# Stepwise changes to a minibinder against a grass glutathione S-transferase

The target was a glutathione S-transferase from Poaceae.

Target sequence: MAGGDDLKLLGAWASPFVTRVKLALNFKGLSFEDVEEDLSNKSELLLSSNPVHKKVPVLVHNGKPICESVIIVQYIDEAFAGIGPSLLPSDPYERAIARFWAAYIDDKLVTPWV

Starting minibinder sequence: SNQGNNRMILIDLQIVEMILKKIEKRQREHPDASKKKKRKIRKYLKTRLKVLQELREYVKKNKELSKFADKLIRRTKKALN

Predicted structure:
């Protein structure tokens, strides 16, 4: 099982959105390669992995990129279900309400301070 | 319940705490910040306080999340002063 789960996180240490993904991976006890991007000189891997927004975080799972931190956390919860604690409720209604609050918090609370 | 299994909220409260710590540090280190900059910080904190209070009601039956939200609410109010 270990050989089938290669995780790379394309990130930047100061980003709260990247931190969200790191905390989710840590809750799951998942090992990953922490790739620090220079956002003034973005890597070919970043540009090819997130061509629409060209932004971090990007989780690259077995060579397949997942973009947007809230989407990445939901992906981790689903792809690694049963490994470490669940990040979201499994009941469809409870999960929908939890996702509403996550989106609201993302929009209103996590926006970086300048 | 959904509050018990919603570690995404716990993660985001930890991030909110990290951001608030940076704001508190800046306020301690720059008490003579410009009036414009202080007004921008206050507007930002007021929006955050409103959202934290709404979240507090949502998590009211979860003791751990409620206590965390209460801590952040109190610290946000202090930072507004």
């Amino acid at each position: 099982m270990a050989g089938g789960d290669d995780l790379k996180l394309l990130g930047a240490w100061a980003s709260p959105f990247v931190t969200r993904v790191k905390l989710a991976l840590n809750f799951k006890g998942l090992s990953f390669e922490d790739v620090e991007e220079d956002l003034s000189n973005k890597s070919e891997l970043l540009l090819s992995s997130n061509p629409v927004h060209k932004k971090v975080p990007v989780l690259v799972h077995n060579g397949k990129p997942i973009c947007e931190s809230v989407i990445i956390v939901q992906y981790i919860d689903e792809a690694f279900a049963g490994i470490g604690p669940s990040l979201l409720p499994s009941d469809p209604y409870e999960r929908a309400i939890a996702r509403f609050w996550a989106a609201y918090i993302d929009d209103k609370l996590v926006t970086p301070w300048v | 319940s959904n509050q018990g299994n919603n570690r995404m909220i716990l993660i985001d409260l930890q991030i909110v705490e990290m951001i608030l710590k940076k704001i508190e540090k800046r306020q301690r280190e720059h008490p003579d910040a410009s009036k414009k900059k202080k007004r921008k910080i206050r507007k930002y904190l007021k929006t955050r306080l409103k959202v934290l209070q709404e979240l507090r009601e949502y998590v009211k039956k979860n003791k751990e999340l409620s206590k965390f939200a209460d801590k952040l609410i109190r610290r946000t109010k202090k930072a507004l002063n």

All structures and binding outcomes described here were predicted computationally, and none was measured in an experiment.

## Step 1: Gln14 to Phe

Changing binder Gln14 to Phe, in helix 1, made predicted binding stronger than in the starting design. The glutamine had only grazed target Leu23, whereas the phenylalanine rested against it, probably giving this nonpolar side chain a better partner than an amide. Elsewhere, binder Tyr44 gained a hydrogen bond to the backbone of target Leu109, while binder Ile9 and Leu55 left target Ile105. This design became the parent, on which subsequent changes were made.

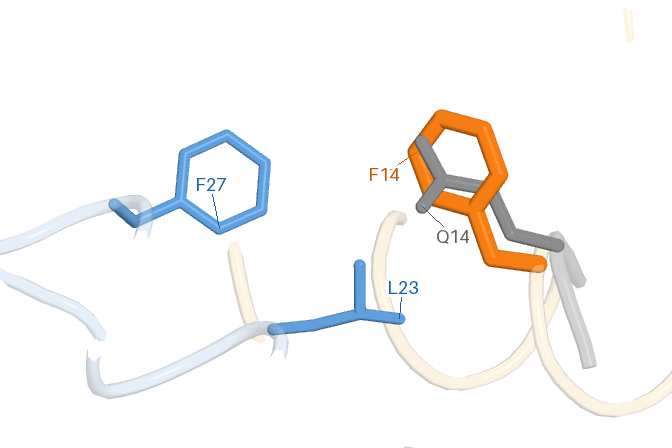
Gln14 to Phe near target Leu23 and Phe27, with the old side chain gray, the new one orange and target residues blue. In every panel, a dashed line is a polar contact in that particular model; the discussion ignores those that don't recur across predictions.

## Step 2: Ile41 to Arg

Binder Ile41 to Arg, in helix 2, left computed binding about level with the parent and was not kept. The isoleucine had lightly brushed target Trp113, and the arginine found no lasting partner. The position apparently contributed too little for a new charge to matter.

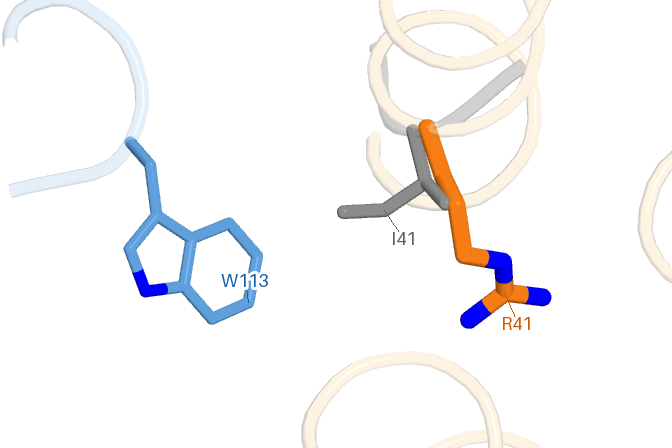
Ile41 to Arg, shown with target Trp113.

## Step 3: Ser1 to Asn

With Ser1 changed to Asn, the binder performed much like the parent in silico. Neither residue, at the tip of the N-terminal loop, stayed in contact with the target, consistent with a neutral exchange of small polar side chains. Serine was retained.

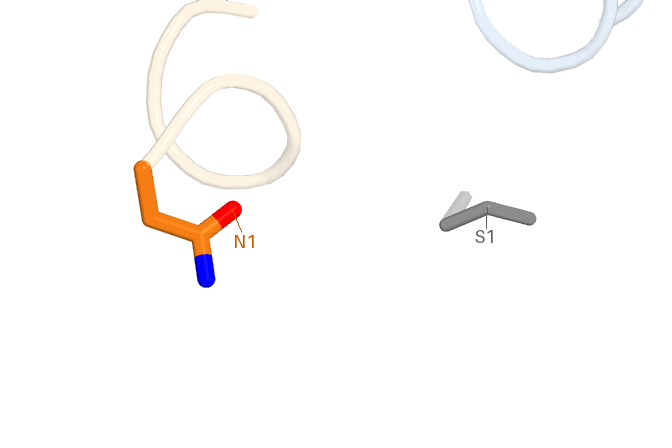
Ser1 to Asn, with the old binder overlaid on the new pose and no target residue near enough to draw.

## Step 4: Arg7 to Phe and Ile19 to Phe

Two changes in binder helix 1, Arg7 to Phe and Ile19 to Phe, were together expected to reduce affinity. Phe7 still lay against target Phe27, Pro85 and Leu87, but its ring could not supply the hydrogen bond that arginine had donated to the backbone of target Ser86. Phe19 kept target Val110 and exchanged Trp113 for Pro16. Either loss could have been responsible, and neither change was carried forward.

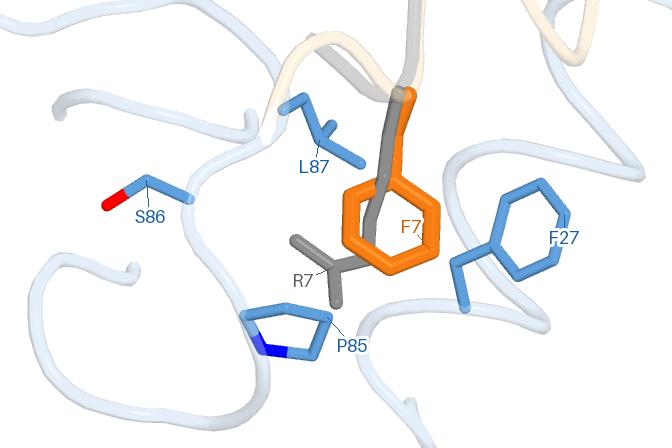
Arg7 to Phe among target Phe27, Pro85, Ser86 and Leu87.

## Step 5: Tyr58 to Arg

Computed binding went down when binder Tyr58, in helix 2, was changed to Arg. Tyrosine had covered target Ile97 and Trp101, while arginine reached only Trp101. A flexible, charged side chain was probably a poor substitute for a ring on this hydrophobic patch, although other contacts also shifted. The parent was unchanged.

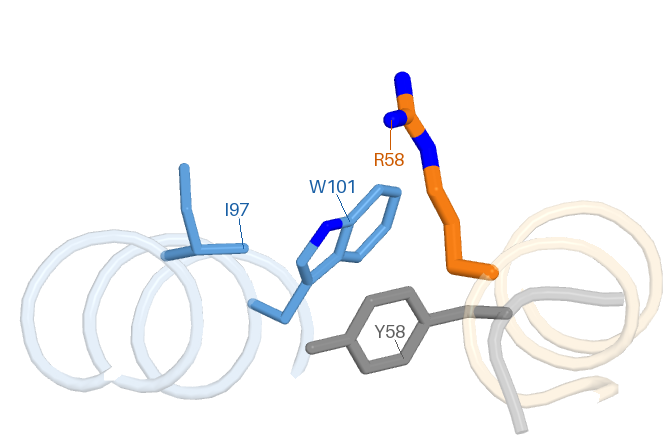
Tyr58 to Arg beside target Ile97 and Trp101.

## Step 6: Val51 to Phe

The binder carrying Val51 to Phe, in helix 2, underperformed the parent in silico and was set aside. Valine had sat among target Tyr104, Lys108 and Leu109. Phenylalanine added Trp101 and Ile105 but gave up Lys108, and binder Glu54 no longer packed against target Tyr104. The larger ring may have disturbed a fit that suited the compact valine.

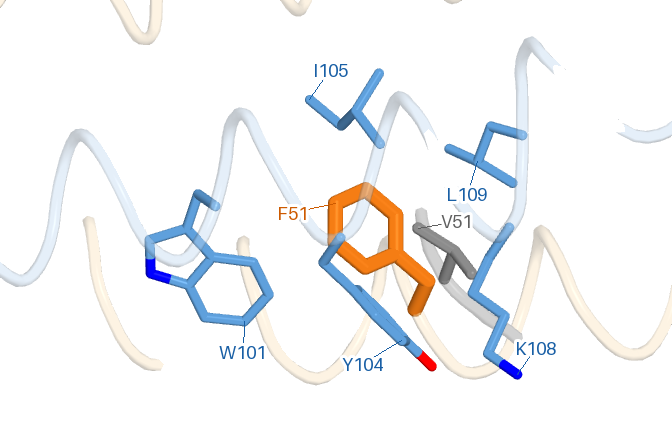
Val51 to Phe with target Trp101, Tyr104, Ile105, Lys108 and Leu109.

## Step 7: Tyr58 to Val

Predicted binding was weaker with binder Tyr58 changed to Val, so tyrosine stayed. Like arginine, valine kept target Trp101 and lost Ile97. New hydrogen bonds from binder Gln3 to target Glu94 did not compensate. Since charged and small nonpolar replacements both fell short, the breadth of the tyrosine ring probably mattered here.

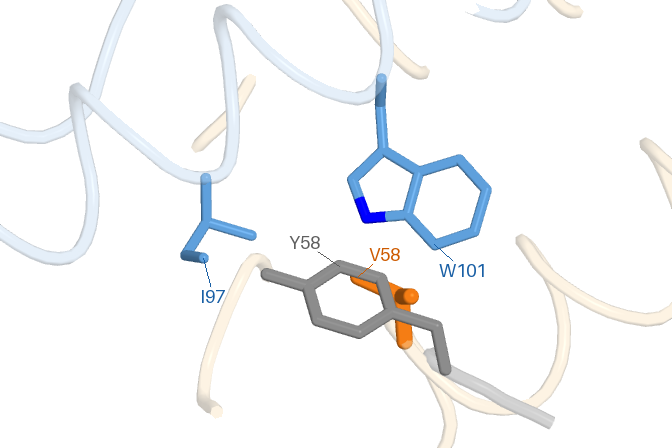
Tyr58 to Val next to target Ile97 and Trp101.

## Step 8: Ile11 to Val

Shortening binder Ile11 to Val, in helix 1, was expected to leave affinity about the same. Valine preserved the contacts with target Arg20, Leu23 and Phe27 but no longer reached Ala24, suggesting that the Ala24 contact was dispensable. The change was not adopted.

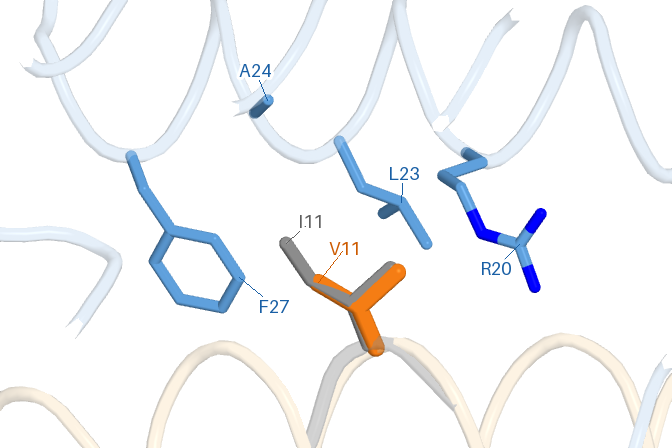
Ile11 to Val facing target Arg20, Leu23, Ala24 and Phe27.

## Step 9: Ile15 to Leu

Binder Ile15 to Leu, in helix 1, lowered computed binding and was discarded. Isoleucine had leaned on target Arg20, and leucine extended this to Pro16 and Thr19. In helix 2, however, binder Tyr44 and Glu54 lost their packing against target Leu109 and Tyr104, respectively. Moving the side chain's branch point may have shifted how the binder sat, with costs that outweighed the local gain.

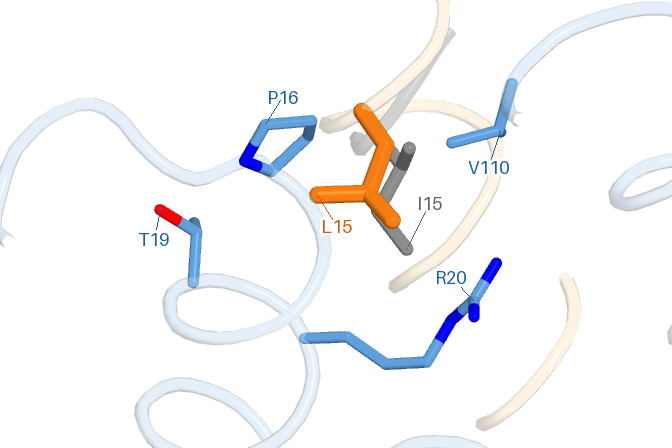
Ile15 to Leu with target Pro16, Thr19, Arg20 and Val110.

## Step 10: Phe14 to Met

Changing binder Phe14 to Met weakened predicted binding. Both side chains touched target Leu23, but with methionine, binder Met18 lost target Pro16, binder Ile19 lost target Val110, and binder Asp12 lost target Ala102. The rigid ring may have seated helix 1 better than either flexible alternative, methionine or the original glutamine. Phe14 remained.

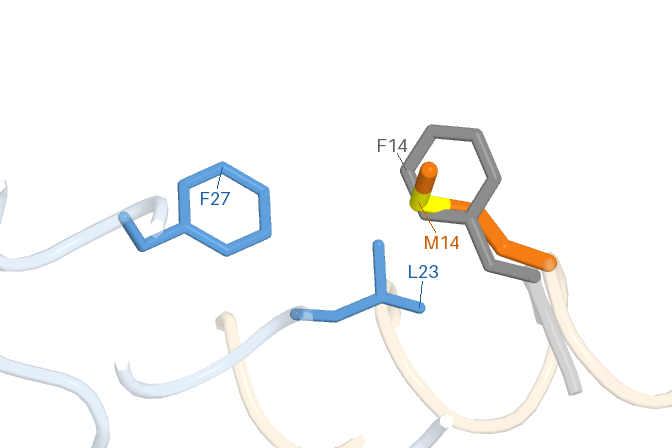
Phe14 to Met near target Leu23 and Phe27.

## Step 11: Met18 to Phe and Tyr44 to Ile

A binder combining Met18 to Phe in helix 1 with Tyr44 to Ile in helix 2 roughly matched the parent in silico. Phe18 held on to target Pro16 and traded Thr19 for Ala14. Ile44 lost the tyrosine's contacts with target Leu109 and Trp113, including the hydrogen bond to the Leu109 backbone. Both changes may have been minor, or their effects may have cancelled. Neither was kept.

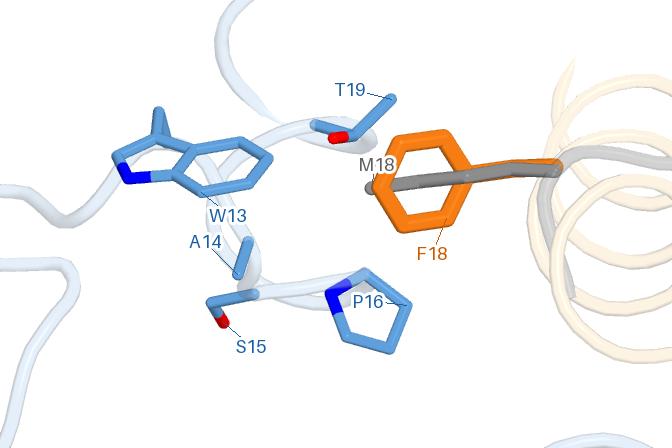
Met18 to Phe alongside target Trp13, Ala14, Ser15, Pro16 and Thr19.

## Step 12: Ile23 to Trp

Computed binding hardly moved when binder Ile23, in helix 1, was changed to Trp. Both residues lay against target Trp113, so the larger aromatic surface apparently offered no advantage. New contacts from binder Ile15 to target Pro16 and Thr19 brought no evident benefit either, and the parent stood.

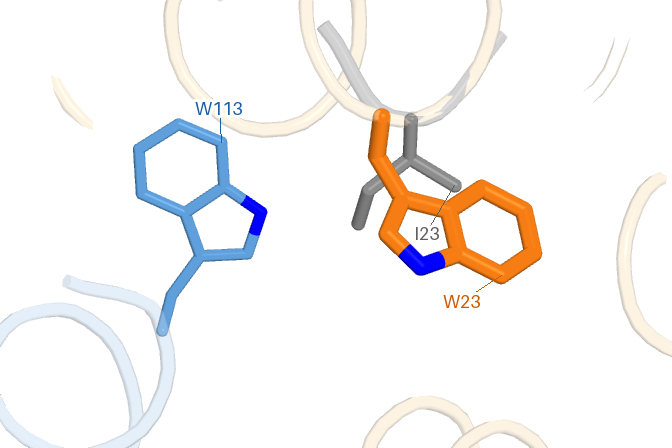
Ile23 to Trp beside target Trp113.

## Step 13: Ile11 to Gln and Val16 to Ala

Ile11 to Gln and Val16 to Ala, both in binder helix 1, were together expected to enhance affinity, and the design became the parent. Gln11 stayed against target Leu23 and Phe27 and replaced packing on Arg20 and Ala24 with a hydrogen bond to the Arg20 backbone. Ala16 only skimmed target Leu109, where valine had made fuller contact. The gain could have come from the new hydrogen bond or from reduced bulk, and this step alone could not distinguish them.

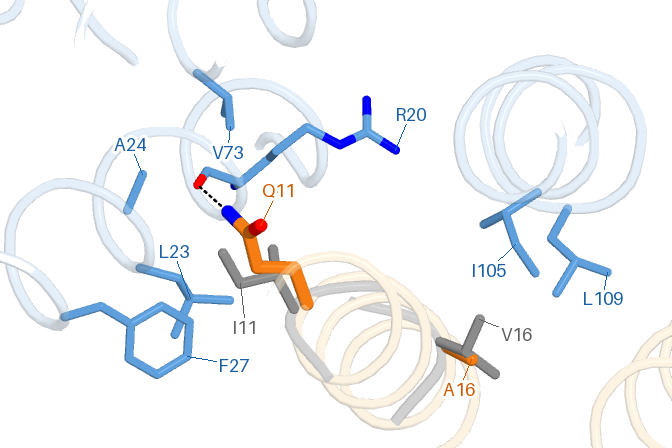
Ile11 to Gln and Val16 to Ala, with target residues including Arg20, Leu23, Phe27 and Leu109.

## Step 14: Gln11 to Ile

Returning binder Gln11 to Ile left predicted binding essentially unchanged. The hydrogen bond to the backbone of target Arg20 disappeared, and packing against Arg20 and Ala24 returned. Because this variant still carried Ala16, it pointed to Val16 to Ala as the likelier source of the preceding gain, perhaps through relief of crowding near target Leu109. The parent kept Gln11.

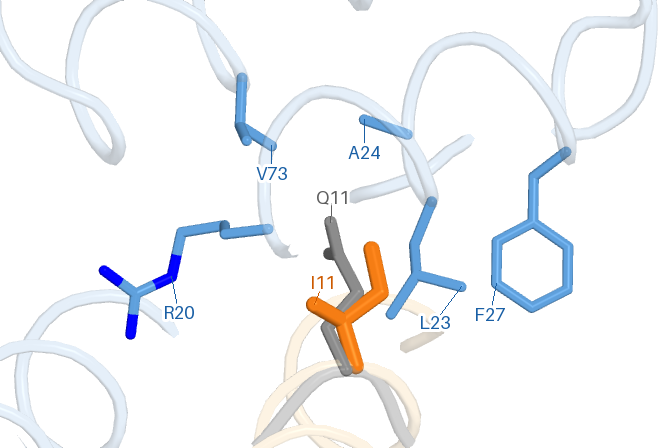
Gln11 to Ile among target Arg20, Leu23, Ala24, Phe27 and Val73.

## Step 15: Leu10 to His

Binder Leu10 to His, in helix 1, was expected neither to enhance nor to reduce affinity appreciably. Histidine rested on target Phe27 as leucine had, so this contact seemed to accept a polar ring as readily as an aliphatic chain. Leucine was retained.

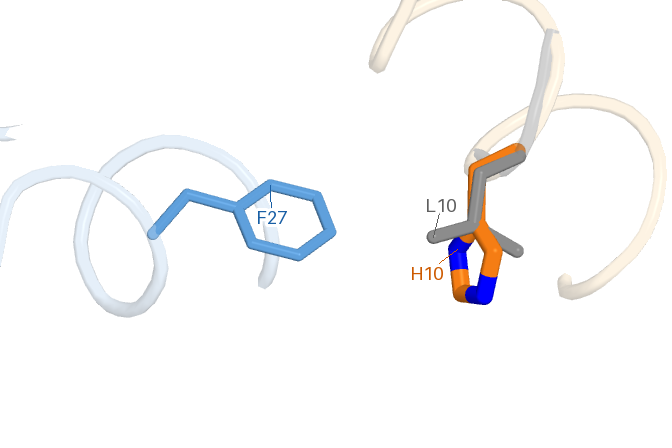
Leu10 to His next to target Phe27.

## Step 16: Leu55 to Phe

With binder Leu55 changed to Phe, in helix 2, computed binding went down sharply. Leucine had contacted target Trp101, and phenylalanine also reached Ile105. Along helix 1, binder Met8, Met18 and Ile19 lost target Ala98, Ala14 and Pro16, respectively. As at position 51, a bulky ring facing this target helix may have forced the binder into a poorer fit. The change was dropped.

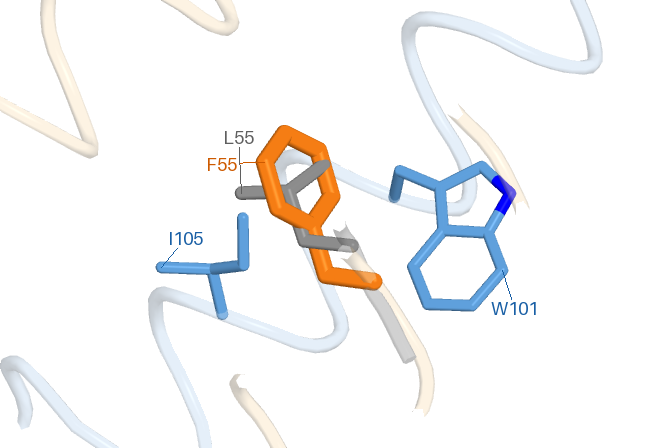
Leu55 to Phe with target Trp101 and Ile105.

## Step 17: Gln11 to Ile and Arg74 to Lys

Pairing Gln11 to Ile with Arg74 to Lys gave a binder on a par with the parent in silico. Ile11 again exchanged the hydrogen bond to target Arg20 for nonpolar contact with Arg20 and Ala24. Binder position 74, in helix 3, kept its positive charge and had no persistent target contact in either form. Neither change was carried forward.

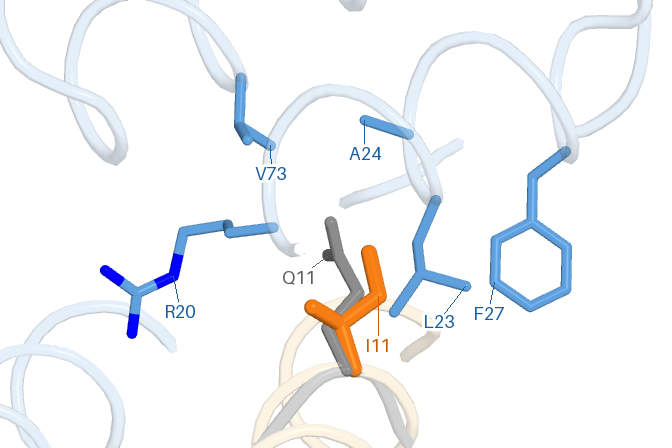
Gln11 to Ile, shown with target Arg20, Leu23, Ala24, Phe27 and Val73.

## Step 18: Arg48 to Met

The binder with Arg48 changed to Met, in helix 2, outperformed the parent in silico and replaced it. Both residues lay against target Leu109, and binder Ile19 lost target Val110, so the contacts alone did not explain the gain. Methionine plausibly offered similar nonpolar packing without holding a charge beside a hydrophobic surface.

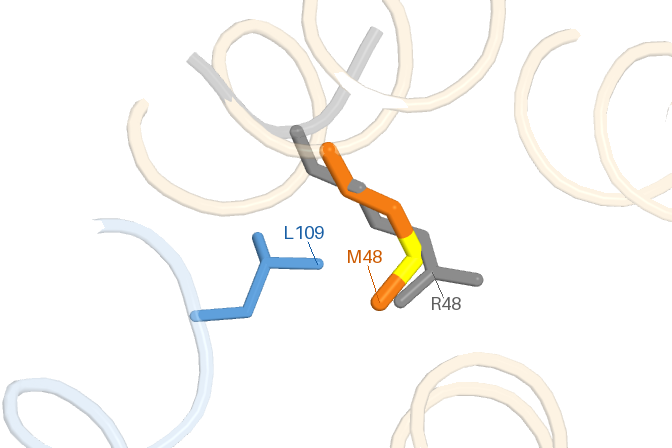
Arg48 to Met beside target Leu109.

## Step 19: Asp12 to Asn and Tyr44 to Lys

Predicted binding was weaker after changing binder Asp12 to Asn, in helix 1, and Tyr44 to Lys, in helix 2. Asn12 still touched target Ile105 but lacked the negative charge that had paired with target Arg20 in the starting design. Lys44 lost target Leu109, including the hydrogen bond, and only grazed Pro112 and Trp113. Tyr44 had been replaced without net cost in step 11, so the shift toward positive charge may have contributed, but neither change was isolated. Both were discarded.

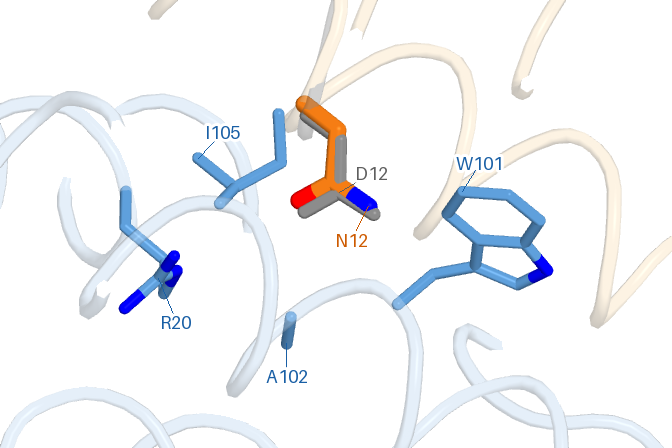
Asp12 to Asn with target Arg20, Trp101, Ala102 and Ile105.

## The final design

The best design came from step 18 and carried Ile11 to Gln, Gln14 to Phe, Val16 to Ala and Arg48 to Met. Its predicted binding was far stronger than that of the starting design, and its interface was modelled with confidence.

Final minibinder sequence: SNQGNNRMILQDLFIAEMILKKIEKRQREHPDASKKKKRKIRKYLKTMLKVLQELREYVKKNKELSKFADKLIRRTKKALN

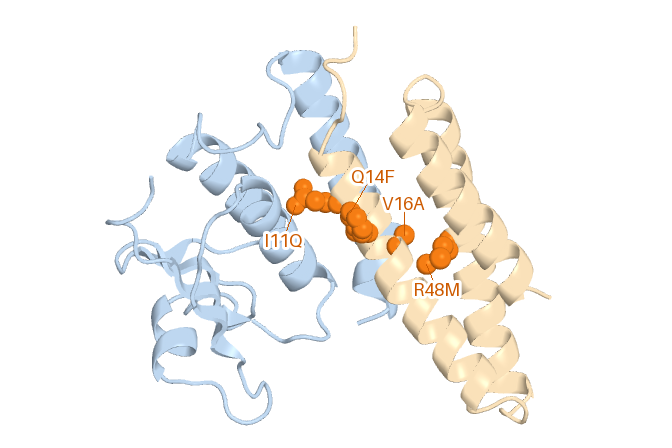
The final complex, with the target pale blue, the binder pale orange and side chains that differ from the start as orange spheres.

## What the predictions favored

The predictions favored a largely nonpolar face, formed by binder helices 1 and 2, with closely matched side-chain sizes. In helix 1, they preferred an aromatic ring at position 14 against target Leu23, isoleucine over leucine at 15 against target Arg20, and probably a small residue at 16 near target Leu109. Binder Arg7 and Met8 formed hydrogen bonds to the target backbone at Ser86 and Leu87, although neither was tested alone.

In helix 2, the preferred residues were uncharged methionine at 48 against target Leu109, aliphatic valine and leucine at 51 and 55, and tyrosine at 58 spanning target Ile97 and Trp101. Binder positions 1, 10, 11, 23, 41 and 74 tolerated the replacements tried.

The predictions argued against phenylalanine at binder position 51 and especially 55, and against giving up the rings at 14 and 58. They also disfavored Phe7 combined with Phe19, and Asn12 combined with Lys44. Reaching more target residues was an unreliable guide: at binder positions 15, 51 and 55, the side chain with wider contacts gave weaker predicted binding.